# A minibinder for an Arm DNA-binding domain

The target, an Arm DNA-binding domain-containing protein from Oxalobacteraceae: MPLTDTFVRQVKPSKPSGDKHADGSGMYLLLKPTGKYWRLDYRYLGVRKTLALGIYPDVSLAKARKRREEARTLIADGIAPGADKREKKLLQIAAATNTFEAAARQ

The starting binder, 84 residues long: MSKKEKQAEKLVKLLMSFKVNYKEARKIERKLTEILERKNASVKEKAKDLAAIMNYLKKKYKIESDEVKDIIDMDIDLYDEANQ

In silico complex, binder last:
């Protein structure tokens, strides 16, 4: 059964219901004493792997689902999700900053 | 009330949930921000410096690898939001 925003907000660690709550397609909310973590289990080149999608509430259920779909698209295209993810984000930030700075010099 | 201050507080609170005391959490947050604000460093150099902090957190506070990745990736996302 897919997660709801109400459930994600209210669910607590250490409940008898366990510490993983599935949303579908390999994504789940992982409950720990330190927080609520979005995880995606996937297979890549025959190996089972887990991708970290972020921390609730900074990453909402909707945002986690978007990140899941982006990762699943990469997997379908034969691209490892999470490889260079941090570097790609840093590149996007740098590109936006450089374009803005160039325009501001006008 | 600044967006940068709110985002820094979010990271400090997260670090403190891993038993990092307030003073240390503030130092880590300031170091992460300095790395991201560096204009003359390549993306690869920034990634290396972030990885060094990740290793520090794993070793000193015994934070699991996936959790350290979440912390650093959240910091990057918060930085991006604060500068948009």

The site combines a strand surface, carrying target Lys32, Tyr37 and Arg39, with nearby loops and a helical stretch carrying Arg86, Lys89, Leu90 and Ile93. The binder's fourth helix spans both, flanked by helices 1 and 3. All structures and binding changes here are computed predictions, not measurements.

## Helix 4 and the edges of the site

Binder Lys39 grazes target Glu101, Met74 rests against target Asp58, and Asp80 meets target Lys89 and Ile93, forming a salt bridge with the lysine. What is predicted for binding with Lys39Arg/Met74Phe/Asp80Pro?

Decline, and a steep one. No reliable bound arrangement emerges. Proline removes a charge and may distort helix 4, though any of the edits could contribute.

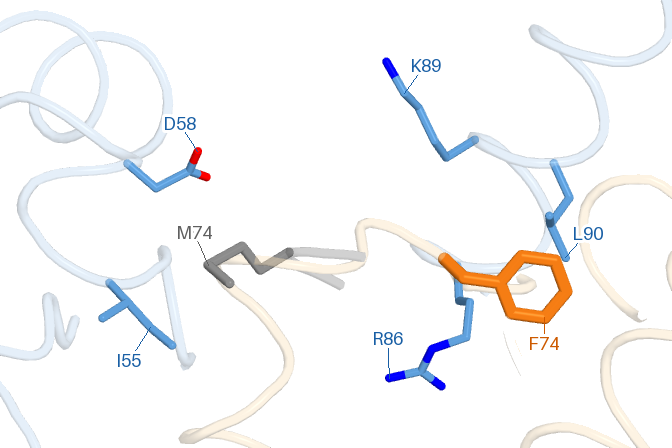
Met74Phe near target Ile55, Asp58 and Arg86, with the old side chain gray, the new one orange and target residues blue. Here and below, any dashes link polar atoms that lie close in one sampled model; the text goes by what most predictions agree on, which may be fewer bonds.

Binder Lys46 brushes target Leu90, while Tyr79 lies against target Ile93. Which way does Lys46Arg/Tyr79Gly shift affinity?

Sharply downward, the prediction says, with placement uncertain. Glycine plausibly both uncovers the isoleucine and loosens the helix.

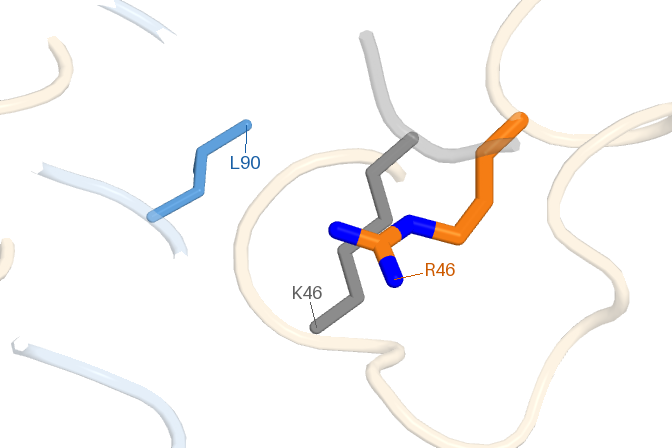
Lys46Arg beside target Leu90.

## Helix 1

Binder Lys10 just reaches target Asp58, and Phe18 leans on target Thr34. What does Lys10Ala/Phe18Pro do to binding strength?

Predicted strength falls greatly, and no convincing complex forms. Proline, lacking a backbone hydrogen to donate, may disturb helix 1.

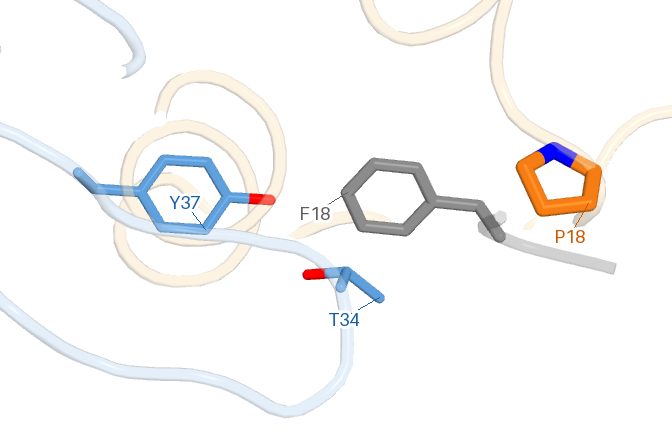
Phe18Pro near target Thr34 and Tyr37.

Binder Leu14 contacts target Ile55, and Ser17 skims target Thr34. Would Leu14Phe/Ser17Lys compromise the binder's hold?

Unlikely; the modelled hold tightens. Phe14 reaches target Tyr37 as well as Ile55, Lys17 settles against Thr34, and binder Met74 also meets Ile55. The larger side chains seem to fill this patch better. This design becomes the parent sequence, on which further edits are made.

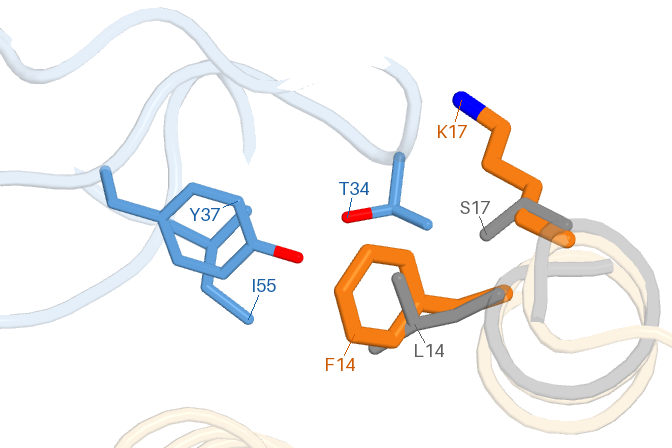
Leu14Phe/Ser17Lys with target Thr34, Tyr37 and Ile55.

## Helix 4 and outlying positions

Binder Leu57 has no regular partner on the target, while Asp80 pairs with target Lys89. Could Leu57Val/Asp80Asn boost binding?

Yes, a gain is predicted, and this is the new parent sequence. Asn80 trades the salt bridge for contact with target Ile93, which binder Leu36 now reaches too, although binder Leu50 leaves target Leu90. A neutral side chain may sit more easily by the isoleucine, but Val57, still off the interface, could act indirectly.

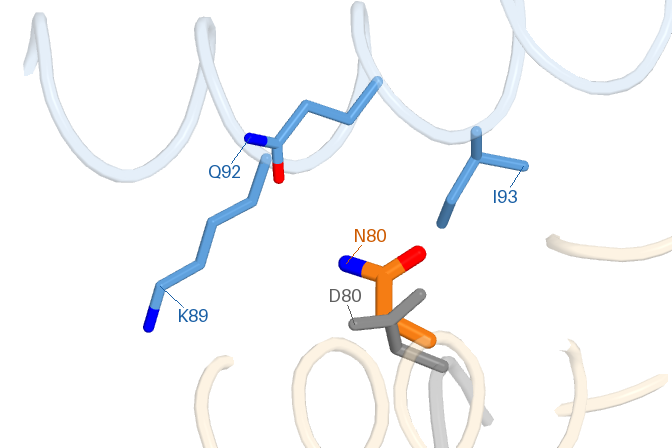
Asp80Asn near target Lys89, Gln92 and Ile93.

Neither binder Asn40 nor Ser65 touches the target consistently. Does Asn40Asp/Ser65Asn enhance binding?

No, it reduces predicted binding. The replacements make no lasting contacts either, so the interface offers no explanation.

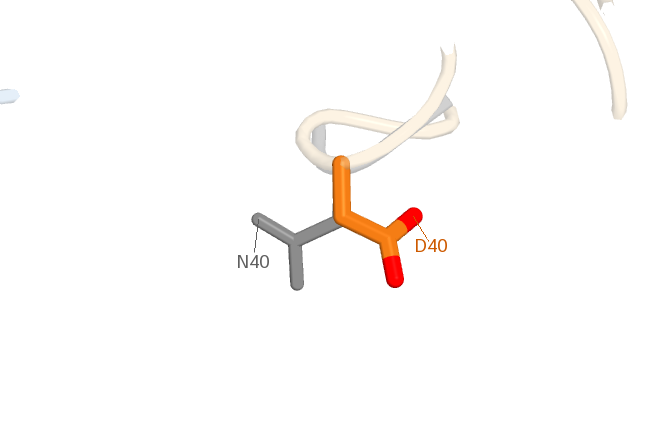
Asn40Asp, with no target residue near enough to show.

Binder Glu24 stays clear of the target, and Lys69 grazes target Arg86. What verdict describes binding after Glu24Ser/Lys69Gln?

Decline, as modelled. Ser24 remains unengaged and Gln69 still only grazes the arginine, leaving the cause unclear.

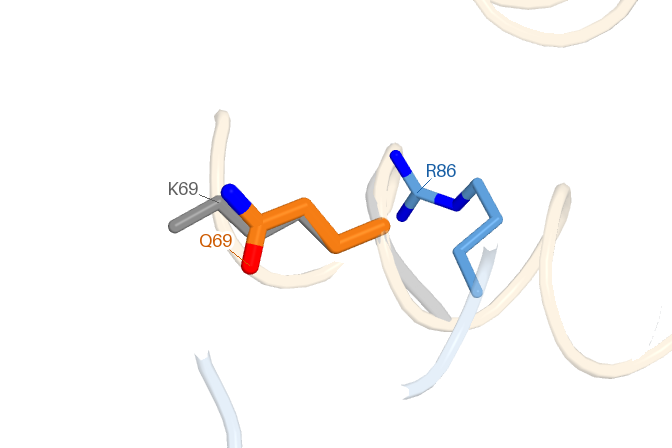
Lys69Gln beside target Arg86.

Binder Asp66 forms salt bridges with target Lys32 and Arg39, while Ile72 and Asp73 meet target Arg86 through packing and charge respectively. Where does Asp66Tyr/Ile72Glu/Asp73Glu send affinity?

Far downward in the prediction, with no dependable docking. Tyrosine cannot replace the charge pairs, and the added negative charge at 72 apparently does not compensate.

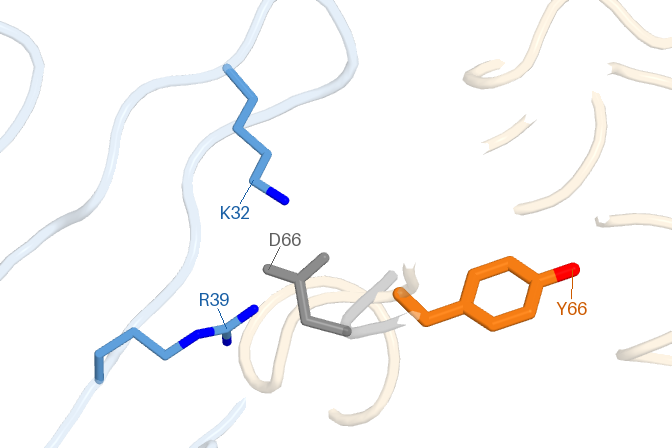
Asp66Tyr with target Lys32 and Arg39.

Return to unengaged binder Asn40 and to Lys69, at the fringe of target Arg86. How does Asn40Asp/Lys69Gln affect binding strength?

Computed strength decreases. Asp40 finds no partner, Gln69 brushes target Ala52 and Arg86, and binder Asp66 adds packing against target Arg39. These small changes do not explain the loss.

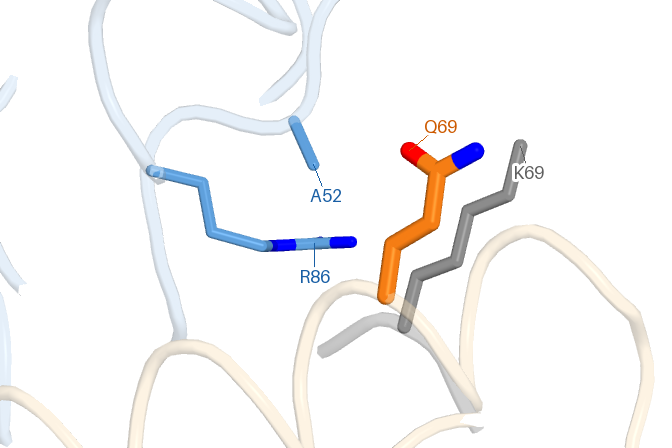
Lys69Gln near target Ala52 and Arg86.

## The Tyr37 patch and the target's helix

Binder Phe14 and Asp70 both lie against target Tyr37 and Ile55, and Asp70 also pairs with target Arg39. Would Phe14Tyr/Asp70Gln weaken the hold?

Yes, severely, by prediction; the binder finds no trustworthy position. Losing the salt bridge could be responsible, as could putting a hydroxyl into a largely nonpolar patch.

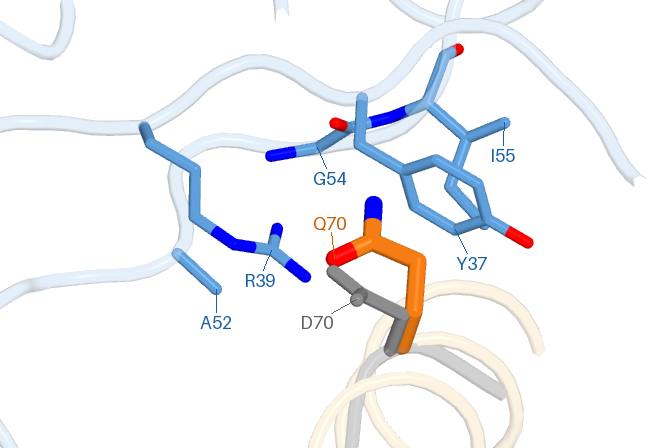
Asp70Gln among target Tyr37, Arg39 and Ile55.

Binder Asp66 bridges to target Lys32 and Arg39, Asp77 bridges to target Arg67 and Lys89, and Asn80 touches target Ile93. Could Asp66Gln/Asp77Asn/Asn80Ala strengthen binding?

No, expected binding drops heavily and the arrangement becomes uncertain. Neutralizing two aspartates probably leaves this positive surface short of partners.

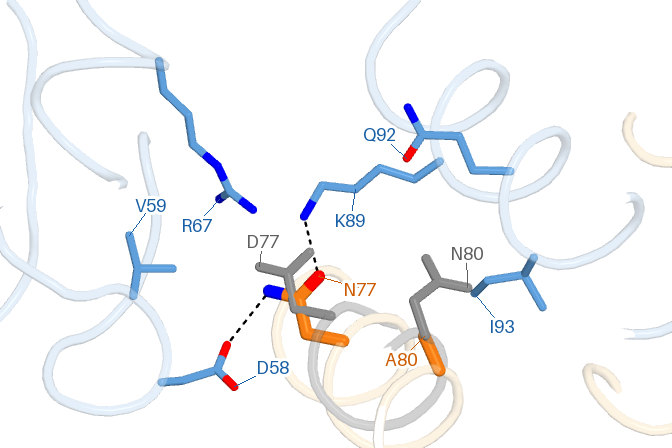
Asp77Asn/Asn80Ala near target Arg67, Lys89 and Ile93.

Binder Leu36 rests on target Ile93, Lys39 rests on target Thr97, and Ala47 skims target Leu90. Does Leu36Thr/Lys39Leu/Ala47Met improve binding?

No, the modelled binding is weaker. Met47 reaches target Glu87 and Leu90, and Leu39 keeps Thr97, but Thr36 only brushes Leu90 and Ile93. Thinner cover over Ile93 may outweigh the added contact.

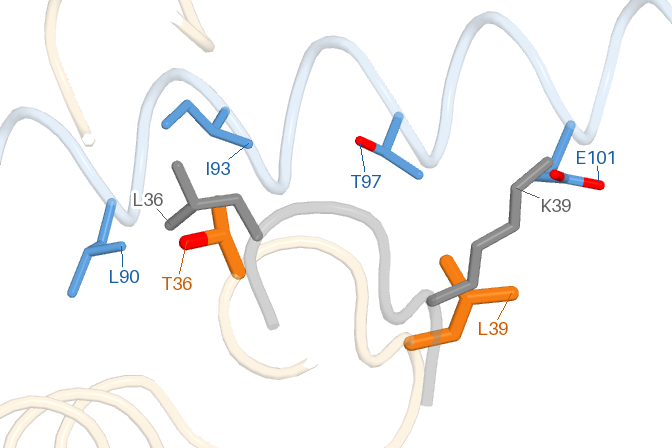
Leu36Thr/Lys39Leu along target Leu90, Ile93 and Thr97.

Again binder Leu36 covers target Ile93, with Ala47 and Lys69 lightly touching target Leu90 and Arg86 respectively. What follows from Leu36Glu/Ala47Met/Lys69Tyr?

Decline, predicted to be large, with no credible complex. A carboxylate is probably a poor neighbor for isoleucine, though this design does not isolate it.

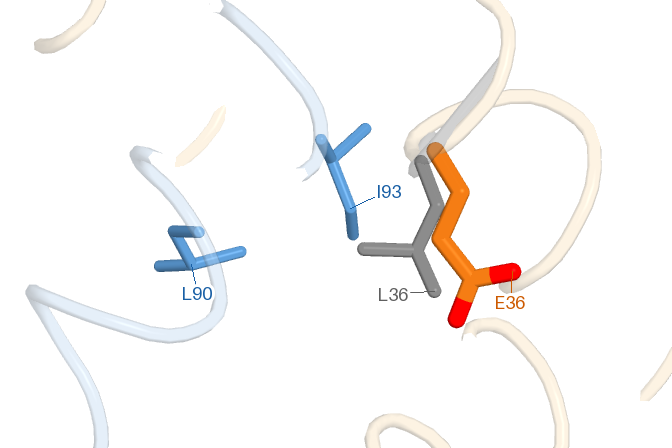
Leu36Glu near target Leu90 and Ile93.

Binder Lys17 contacts target Thr34, Asp73 pairs with target Arg86, and Asn80 meets target Ile93. In which direction does Lys17Tyr/Asp73Gln/Asn80Gln move affinity?

Steeply downward, as computed, with the binder's position unresolved. Giving up the charge facing Arg86 is one plausible cause.

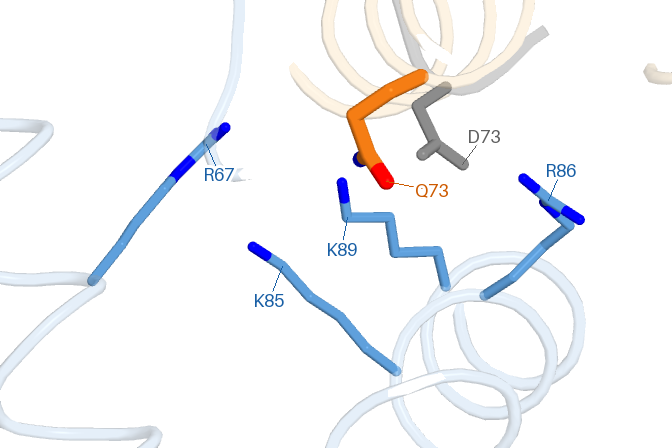
Asp73Gln among target Lys85, Arg86 and Lys89.

## The Thr34 loop and the target's strands

Binder Phe18 lies on target Thr34, and Asn80 on target Ile93. What is the impact of Phe18Asn/Asn80Asp?

Predicted binding strength decreases greatly, and docking is unreliable. Earlier designs dock with Asp80, so suspicion falls more on the polar residue at 18.

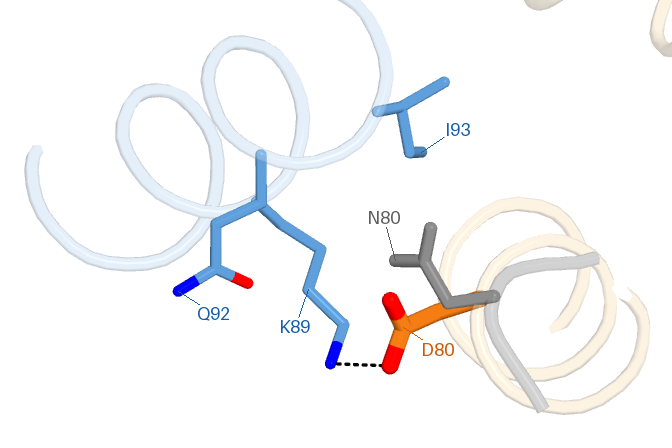
Asn80Asp near target Lys89, Gln92 and Ile93.

With binder Phe18 against target Thr34 and Lys69 grazing target Arg86, would Phe18Ala/Lys69Pro loosen the hold?

Yes, the expected loss is large, with no settled arrangement. Alanine removes nonpolar bulk, and proline may kink the main binding helix.

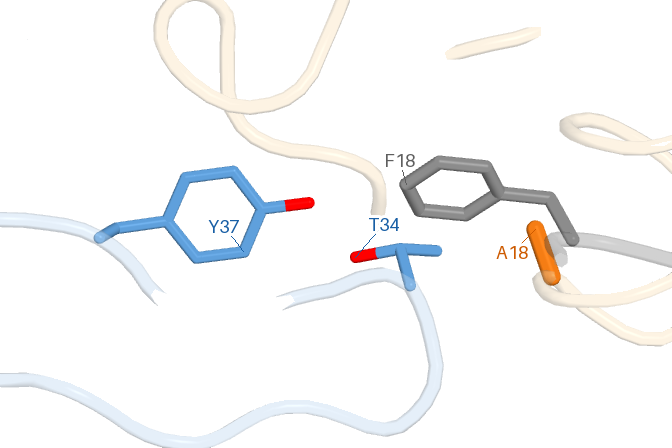
Phe18Ala near target Thr34 and Tyr37.

The parent sequence still has Phe18 on target Thr34, Glu24 away from the interface and Lys69 just reaching target Arg86. Could Phe18Leu/Glu24Ser/Lys69Gln boost binding?

Yes, predicted binding improves, making this the parent sequence. Gln69 hydrogen-bonds to the backbone of target Thr50 and Ala52 and nestles against Leu51 and Ala52; its amide suits a strand's exposed backbone groups. Binder Leu50, Asp66 and Asp73 gain packing on target Leu90, Arg39 and Lys85 respectively. Meanwhile, binder Glu64 loses its bridge to target Lys32, and Glu67 loses its packing there and its hydrogen bond to target Thr34.

Neither Leu18 nor Ser24 steadily touches the target. Yet Glu24Ser/Lys69Gln alone lowers predicted binding, so Phe18Leu makes the difference in this combination. Perhaps leucine preserves the binder's own packing while letting it shift enough for Gln69 to engage.

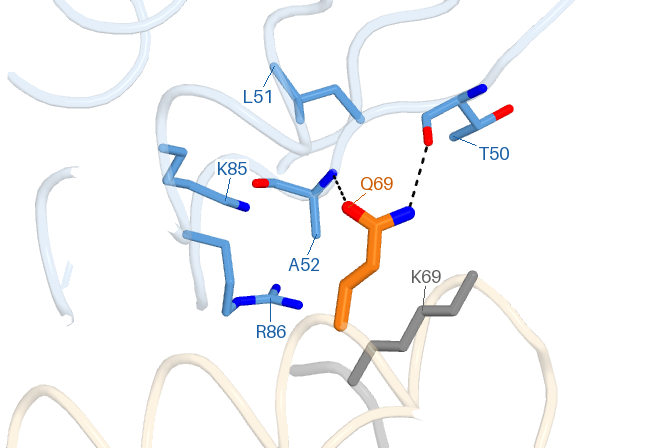
Lys69Gln with target Thr50, Leu51 and Ala52.

Binder Lys60 and Glu64 now both lack a steady target partner. Does Lys60Glu/Glu64Asp enhance binding?

No, modelled binding is much weaker. Glu60 stays unengaged, Asp64 forms a salt bridge with target Lys32, and binder Asp66 reaches target Thr50, while binder Asp73 loses its packing on target Lys85. The contacts hardly explain so large a loss; a new salt bridge guarantees nothing.

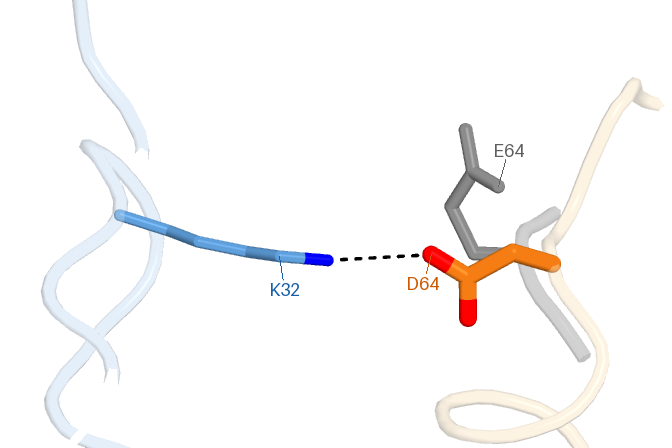
Glu64Asp beside target Lys32.

Binder Asp66 pairs with target Arg39, while Asp73 bridges to target Lys85 and Arg86 and touches Lys89. What verdict fits binding after Asp66Glu/Asp73Pro?

Decline, a severe one in the prediction, with no convincing complex. Glutamate keeps its charge, so proline, which removes salt bridges and strains the helix, is the likelier cause.

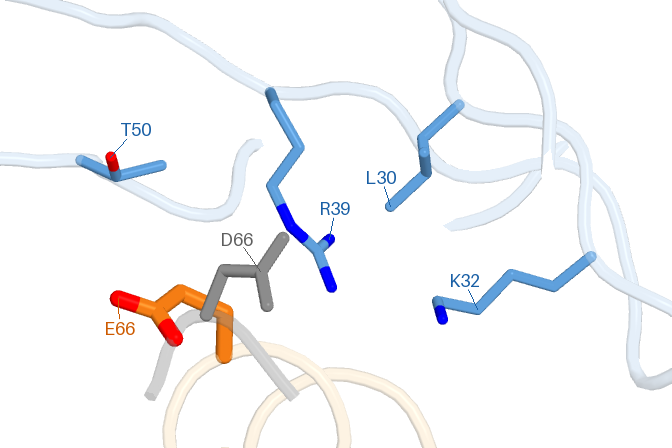
Asp66Glu near target Lys32, Arg39 and Thr50.

## What this target wants

The best design carries Leu14Phe/Ser17Lys/Phe18Leu/Glu24Ser/Leu57Val/Lys69Gln/Asp80Asn. It is predicted to bind far better than the starting binder, with a confidently modelled interface.

Its sequence: MSKKEKQAEKLVKFLMKLKVNYKSARKIERKLTEILERKNASVKEKAKDLAAIMNYVKKKYKIESDEVQDIIDMDIDLYNEANQ

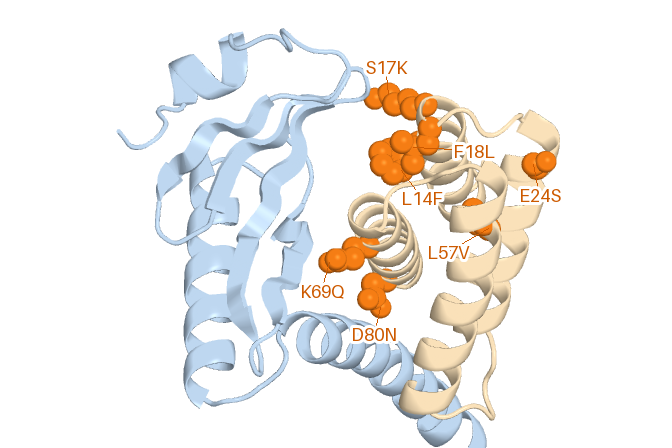
The final complex, with the target pale blue, the binder pale orange and side chains that differ from the start as orange spheres.

The predictions favor an unbroken helix 4 with acidic side chains facing the target's positive ones: Asp66 and Asp70 for target Arg39, Glu67 for target Lys32, Asp73 for target Lys85 and Arg86, and Asp77 for target Lys89. They favor glutamine at binder position 69 for the target's strand backbone, provided it comes with leucine at 18.

Nonpolar cover completes the modelled interface. Binder Phe14 fits target Tyr37 and Ile55, while Val43, Leu50, Ile76, Leu36 and Tyr79 cover the stretch around target Leu90 and Ile93, with neutral Asn80 alongside.

Since edits come in groups, individual blame remains tentative. Still, the predictions argue against proline or glycine in the contacting helices, neutralizing the aspartates at 66, 70, 73 and 77, polar side chains at 36, and small or polar ones at 18.